User: The target is a bacterial DUF433 domain-containing protein, and the binder is an 86-residue minibinder. Where do they meet?

Target sequence: MITLVQSPVSSDPEVMGGTLVFKNTRVPAQSLLEYLDDGFSLPEFLENFPSVNRTDAVNFLKLAREQFQYENYSG

Starting binder: SNLSPKERAERAERQARLAGPVVADNGLSSYEDVVAFGVRRYLKSNPGGDAERFEALLREEAGKVGSPPSLAQLAAAAIRLVSAMQ

This is the structural model for those sequences.
Amino acid sequence: MITLVQSPVSSDPEVMGGTLVFKNTRVPAQSLLEYLDDGFSLPEFLENFPSVNRTDAVNFLKLAREQFQYENYSG
Amino acid sequence: SNLSPKERAERAERQARLAGPVVADNGLSSYEDVVAFGVRRYLKSNPGGDAERFEALLREEAGKVGSPPSLAQLAAAAIRLVSAMQ
């Protein structure tokens, strides 16, 4: 589990109206999900978005997978 | 990968939606910046590829999307072209 202090993403009303972005970037976290859905690999995404570091992208995907599994089992 | 016509259209629309953030994140401020971005992406996926042919195809595709195309429209064309030429 990743805490907000070490979160790969952030939401700040002053940044893109509070859009969930990768930490210290203006790249929407949703862009990674849409890119993968289109069949691109994580390395391809990172080449198109050089400000996003690999660790944050990987951690975001882990967080999203854990939330999905947790909600399905909790539900 | 080879997609059905419907799937190809849906992918193109998604790539167009992603293009603005790509332009911004790469600091692409001119037509030549976007062309260079596309060539670099192409050559990384296609070592030994024909960069001049890629650039010519990109310029042709860009002419179809706008007069003149926006940087985002050009970037979307570059991303699609890299994918199609793999």
């Amino acid at each position: 589990m990743i805490t907000l202090v070490q979160s790969p993403v952030s939401s700040d009303p002053e940044v893109m109206g509070g859009t969930l972005v990768f930490k210290n970037t203006r790249v929407p976290a949703q862009s990674l999900l849409e890119y993968l859905d289109d069949g691109f690999s994580l390395p391809e995404f990172l080449e198109n978005f050089p400000s996003v570091n690999r660790t944050d992208a990987v951690n975001f995907l882990k967080l999203a997978r854990e939330q999905f599994q947790y909600e399905n089992y909790s539900g | 990968s080879n997609l059905s016509p419907k799937e190809r259209a849906e992918r193109a629309e998604r790539q167009a939606r992603l293009a603005g953030p790509v332009v911004a994140d790469n600091g692409l401020s001119s037509y030549e910046d976007v062309v260079a971005f596309g060539v670099r992406r192409y050559l990384k996926s296609n070592p030994g590829g024909d960069a001049e042919r890629f650039e010519a195809l990109l310029r042709e595709e860009a002419g179809k999307v706008g007069s003149p195309p926006s940087l985002a429209q050009l970037a979307a064309a570059a991303i699609r072209l890299v994918s199609a030429m793999q």

Expert: The site combines a largely hydrophobic patch, including target Val27, Tyr35, Phe40 and Phe49, with acidic Asp38 and Glu47 and polar Asn48 and Ser51. The binder's helix 1 makes most of the contacts, supported by helices 2 and 4. All structures and binding effects here are computed predictions, with no experimental measurements behind them.

User: Each variant builds on the best binder so far, the parent. What does D33E/R40K do?

Expert: It gives a large predicted loss, and the binder can no longer be placed reliably. Neither Asp33 nor Arg40, on binder helix 2, contacts the target steadily, and both mutations preserve charge, so the contacts leave this unexplained.

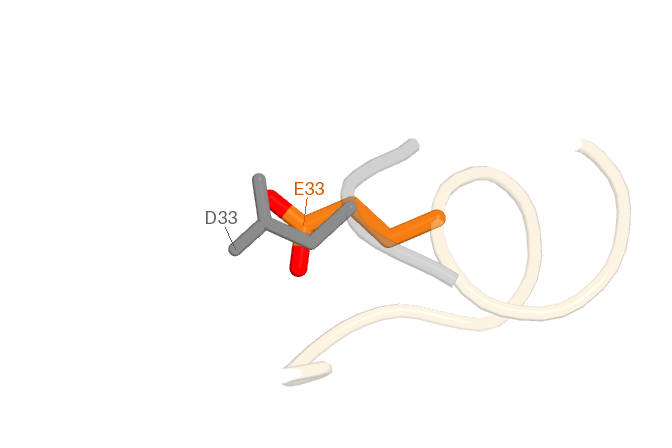
D33E, with no target residue near enough to draw; close-ups show old side chains in gray, new ones in orange and target residues in blue. These views use one predicted model apiece and draw its polar contacts as dashes; the discussion ignores those that don't recur across predictions.

User: What about R11Q/R14H/V22S?

Expert: This variant is expected to be a much weaker binder. In the parent's helix 1, Arg11 grazes target Asp38, Arg14 forms a salt bridge with it, and Val22 rests against target Phe49. No dependable complex emerges, perhaps because charge pairing and hydrophobic contact are reduced together.

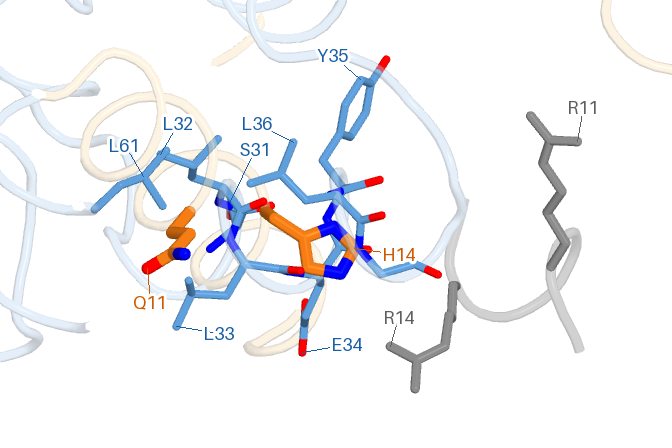
R11Q/R14H overlaid on the parent's pose, near target Ser31, Glu34, Tyr35 and Asp37.

User: And R11A/F37I?

Expert: It is far inferior by the score, and its placement is uncertain. Binder Arg11 only brushes the target, while Phe37 on helix 2 lies against target Asn48. Branched isoleucine may substitute poorly for a flat ring, though neither mutation is tested alone.

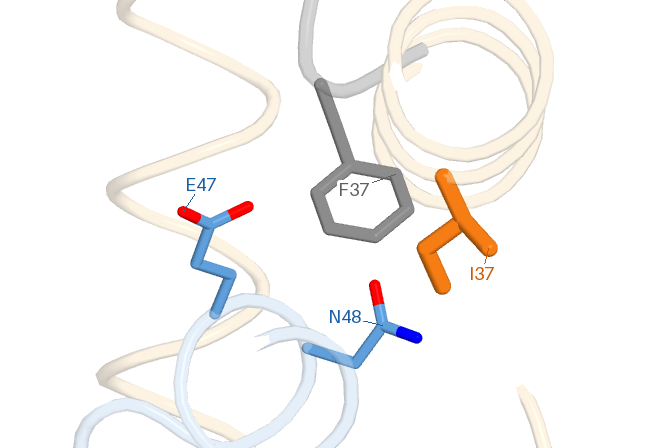
F37I superimposed on the parent's pose, beside target Glu47 and Asn48.

User: How does R14P/N26E fare?

Expert: The predicted loss is large, with no trustworthy binding geometry. In the parent, Arg14 pairs with target Asp38, while Asn26 hydrogen-bonds to the backbone of target Asn48 and touches Pro50. Proline may distort helix 1, and glutamate cannot donate a hydrogen bond from its side chain as asparagine does.

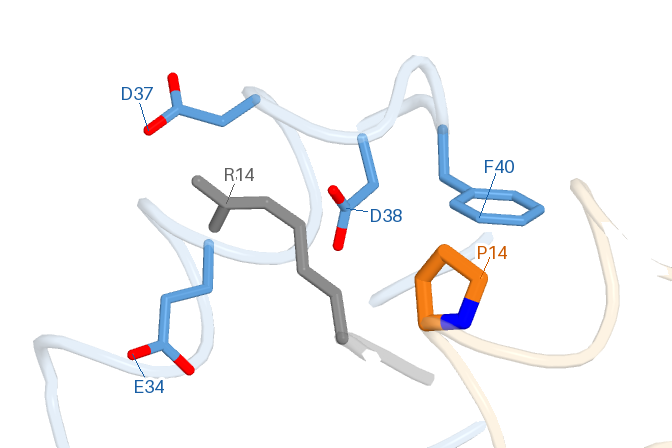
R14P with target Glu34, Asp37, Asp38 and Phe40.

User: What happens with D25L/F37Q?

Expert: Much weaker binding is expected, and the complex is unresolved. Binder Asp25 sits against target Val27 and Phe49 and hydrogen-bonds to both the backbone and side chain of Ser51. Leucine cannot make those bonds, although removing binder Phe37's ring from target Asn48 may also matter.

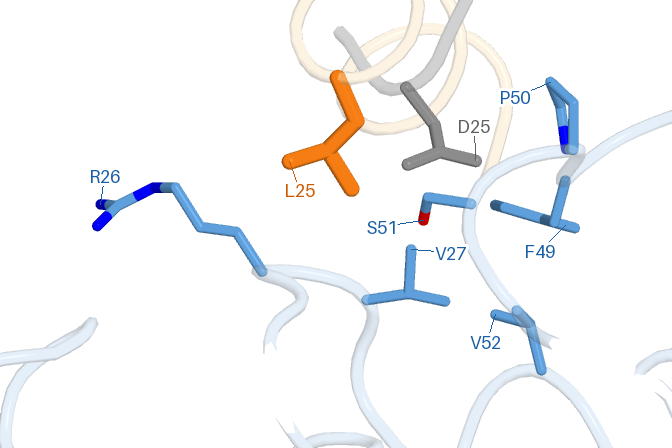
D25L overlaid on the parent's pose, among target Val27, Phe49, Pro50 and Ser51.

User: What about A24E/Y42F?

Expert: This is a predicted gain, and the variant becomes the parent. Binder Ala24 has no steady partner, whereas glutamate reaches from helix 1 to form a salt bridge with target Arg26. Binder position 42 makes no lasting target contact with either ring. The new charge pair is the likelier explanation, but it is not isolated.

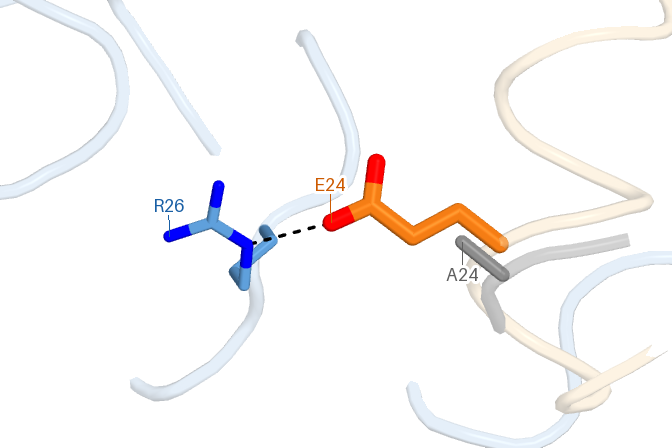
A24E beside target Arg26.

User: And P21F/S67D/S83K?

Expert: It is superior by the score, so all three mutations carry forward. Binder Phe21 keeps proline's contacts with target Pro28 and Phe49 and adds Met16, plausibly covering more hydrophobic surface. On helix 4, Lys83 stays against target Phe40, replaces serine's hydrogen bond to Glu44 with a salt bridge, and bonds to the Gly39 backbone. Binder Leu18 also picks up contact with target Ser31, while loop position 67 stays out of the interface. The individual contributions cannot be separated.

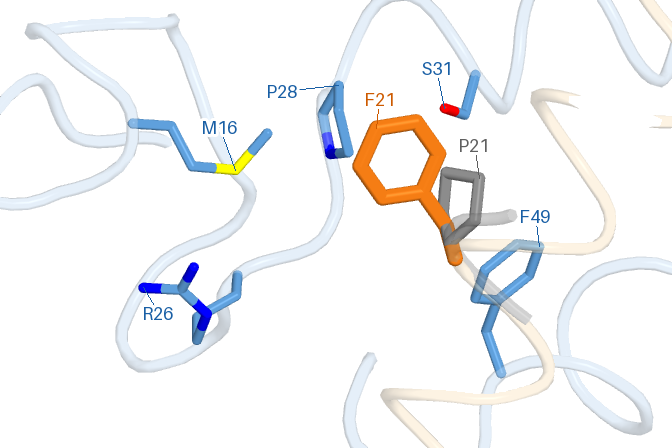
P21F with target Met16, Pro28, Ser31 and Phe49.

User: What does R14F/R41K/K83R do?

Expert: It brings a predicted loss. Binder Phe14 touches target Glu34 and Asp38 but lacks arginine's salt bridge. Binder Lys41 pairs with target Glu47 and still bonds to Asn48, and Arg83 reproduces lysine's contacts. Elsewhere, binder Phe37 leaves target Asn48, and binder Gln86 loses its hydrogen bond to target Glu44. These losses may outweigh the new pairing.

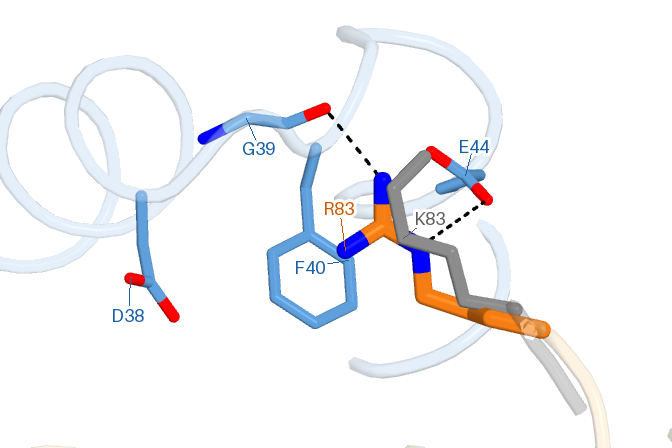
K83R near target Asp38, Gly39, Phe40 and Glu44.

User: How about R11Y/R14M/L18K?

Expert: Predicted binding is essentially unchanged, and the parent stays. Binder Met14 gives up arginine's contacts with target Glu34 and Asp38, and Tyr11 merely skims the latter. Binder Lys18 loses leucine's contact with target Ser31, but remains against Glu34 and Tyr35, adds a backbone hydrogen bond with Tyr35, and pairs with Asp38. Moving the salt bridge one helical turn may compensate.

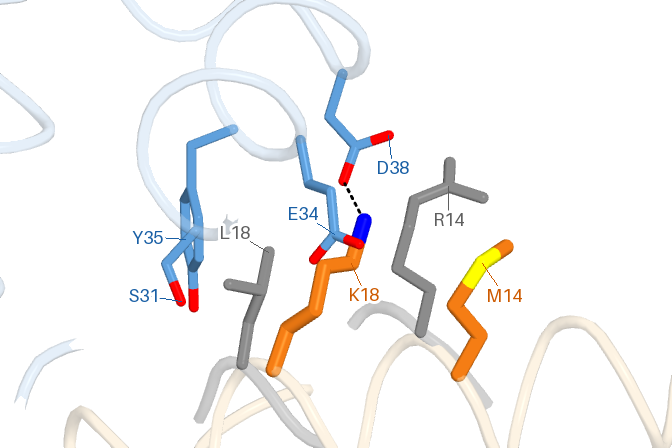
L18K/R14M with target Ser31, Glu34, Tyr35 and Asp38.

User: What comes of R11H/N26L/K83I?

Expert: A large loss is predicted, without a credible docked arrangement. Binder Arg11 has no steady partner in this parent, but Asn26 bonds to target Asn48, and binder Lys83 to target Gly39 and Glu44. Hydrocarbon side chains cannot supply those polar interactions, which may explain the result.

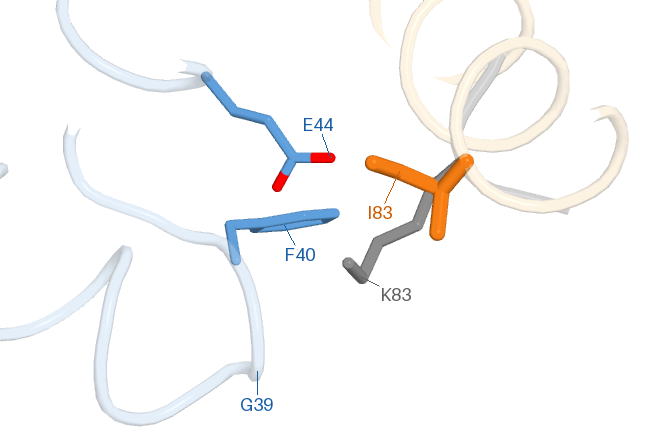
K83I beside target Gly39, Phe40 and Glu44.

User: And N26Q/K83Y?

Expert: By the score, it is far inferior. Binder Gln26 retains asparagine's contacts and adds a bond to the target Glu47 backbone. Binder Tyr83 keeps target Gly39 and Phe40 but loses the Glu44 salt bridge. Meanwhile, binder Arg11 meets target Asp38, and binder Phe37 parts from target Asn48. The missing charge may contribute, though the contacts hardly explain so large a drop.

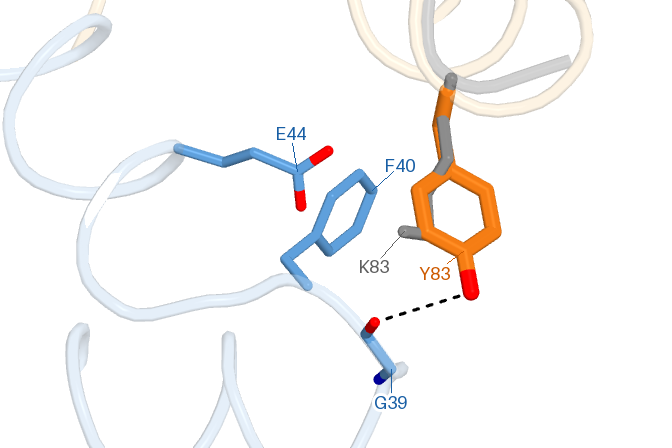
K83Y with target Gly39, Phe40 and Glu44.

User: What about Q15Y/I79E/K83Y?

Expert: It is expected to be a far weaker binder. Binder Tyr15 trades glutamine's faint contact with target Asp38 for one with Phe40. Binder Ile79 nestles against target Phe40 and Asn48, which glutamate scarcely reaches, and Tyr83 offers target Glu44 a hydrogen bond instead of a salt bridge. A more negative helix 4 probably suits this aromatic, acidic surface poorly.

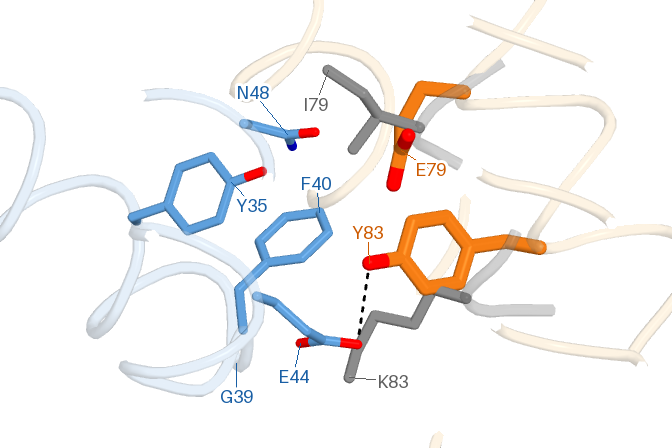
K83Y/I79E among target Tyr35, Phe40, Glu44 and Asn48.

User: How does V22W/N26T compare?

Expert: It shows a large predicted loss, and its position on the target is unclear. Binder Val22 fits against target Asn48 and Phe49, where tryptophan may be too bulky. Binder Thr26 may also be too short to reach the target backbone as asparagine does.

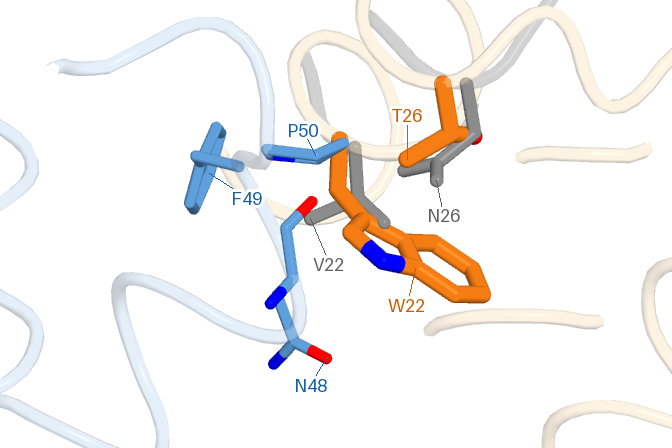
V22W/N26T near target Asn48, Phe49 and Pro50.

User: What does R11D/F21E do?

Expert: This variant scores as far inferior. Binder position 11 remains without a steady partner, while Glu21 loses all of phenylalanine's contacts with target Met16, Pro28 and Phe49. The binder shifts: its Asp25 no longer rests against target Ser51, and its Arg41 loses the hydrogen bond to target Asn48. A carboxylate is probably unwelcome on that hydrophobic patch.

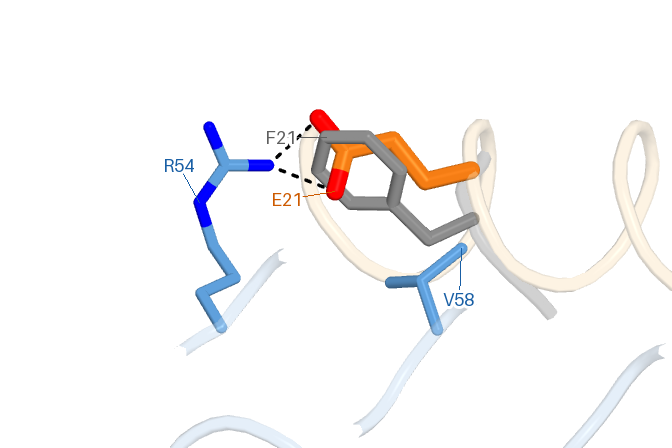
F21E with the parent overlaid on the variant's pose, showing target Arg54 and Val58.

User: And R14M/D25I/Q86N?

Expert: Binding is predicted to be much weaker, with no reliable complex. In the parent, Arg14, Asp25 and Gln86 bond to target Asp38, Ser51 and Glu44, respectively. Methionine now has no binder Lys18 to compensate, isoleucine's side chain cannot hydrogen-bond, and asparagine has less reach, so any of them could contribute.

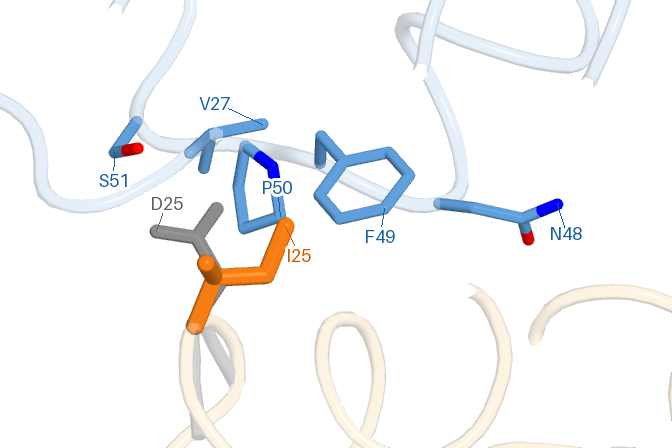
D25I superimposed on the parent's pose, near target Val27, Phe49 and Ser51.

User: What about L18N/E24W/D25F?

Expert: The outcome is a large predicted loss, with the binding mode undetermined. Asparagine puts a polar group where binder Leu18 lies along target Ser31, Glu34 and Tyr35. The aromatic residues replace carboxylates that engage target Arg26 and Ser51, and their bulk seems a poor exchange for those specific bonds.

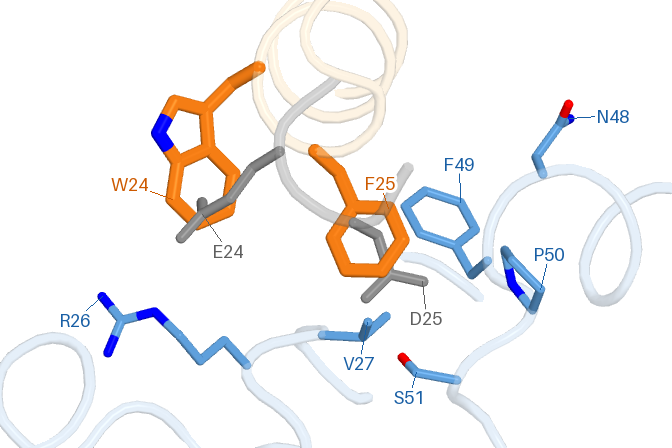
D25F/E24W with target Arg26, Val27, Phe49 and Ser51.

User: Which design is best overall?

Expert: The one carrying P21F/A24E/Y42F/S67D/S83K is far superior to the start by the score, and its interface is confidently predicted.

Final binder: SNLSPKERAERAERQARLAGFVVEDNGLSSYEDVVAFGVRRFLKSNPGGDAERFEALLREEAGKVGDPPSLAQLAAAAIRLVKAMQ

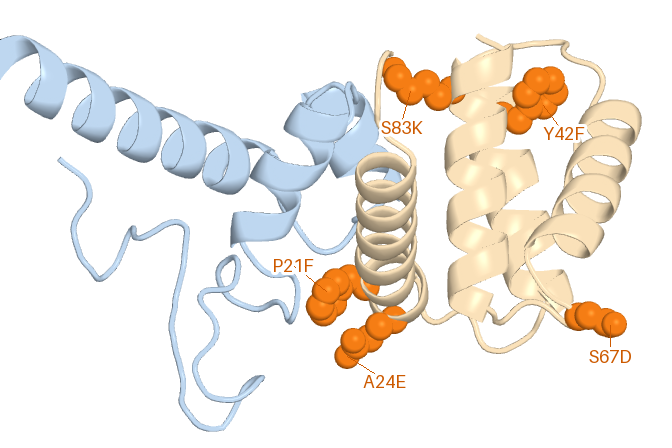
The whole final complex, with the target pale blue, the binder pale orange and side chains that differ from the start as orange spheres.

User: What does this target want from a binder?

Expert: The predictions favor a helix 1 that combines hydrophobic contact with polar anchors, although grouped mutations make each preference an inference. Binder Leu18, Phe21 and compact Val22 cover target Tyr35, Met16, Pro28 and Phe49. Binder Glu24 pairs with target Arg26, while binder Asp25 and Asn26 hydrogen-bond to target Ser51 and Asn48. Every variant replacing Asp25 or Asn26 shows a large predicted loss.

Positive side chains are favored opposite the target's acids: binder Arg14, or perhaps Lys18, for Asp38, Arg17 for Glu34, Arg41 and Lys44 near Glu47, and Lys83 for Glu44. Binder Phe37 and Ile79 add nonpolar contact around target Asn48 and Phe40.

The predictions argue against acids at binder positions 21 and 79, hydrophobic replacements at 25 and 26, a very bulky or polar residue at 22, proline at 14, and giving up a salt bridge without supplying another.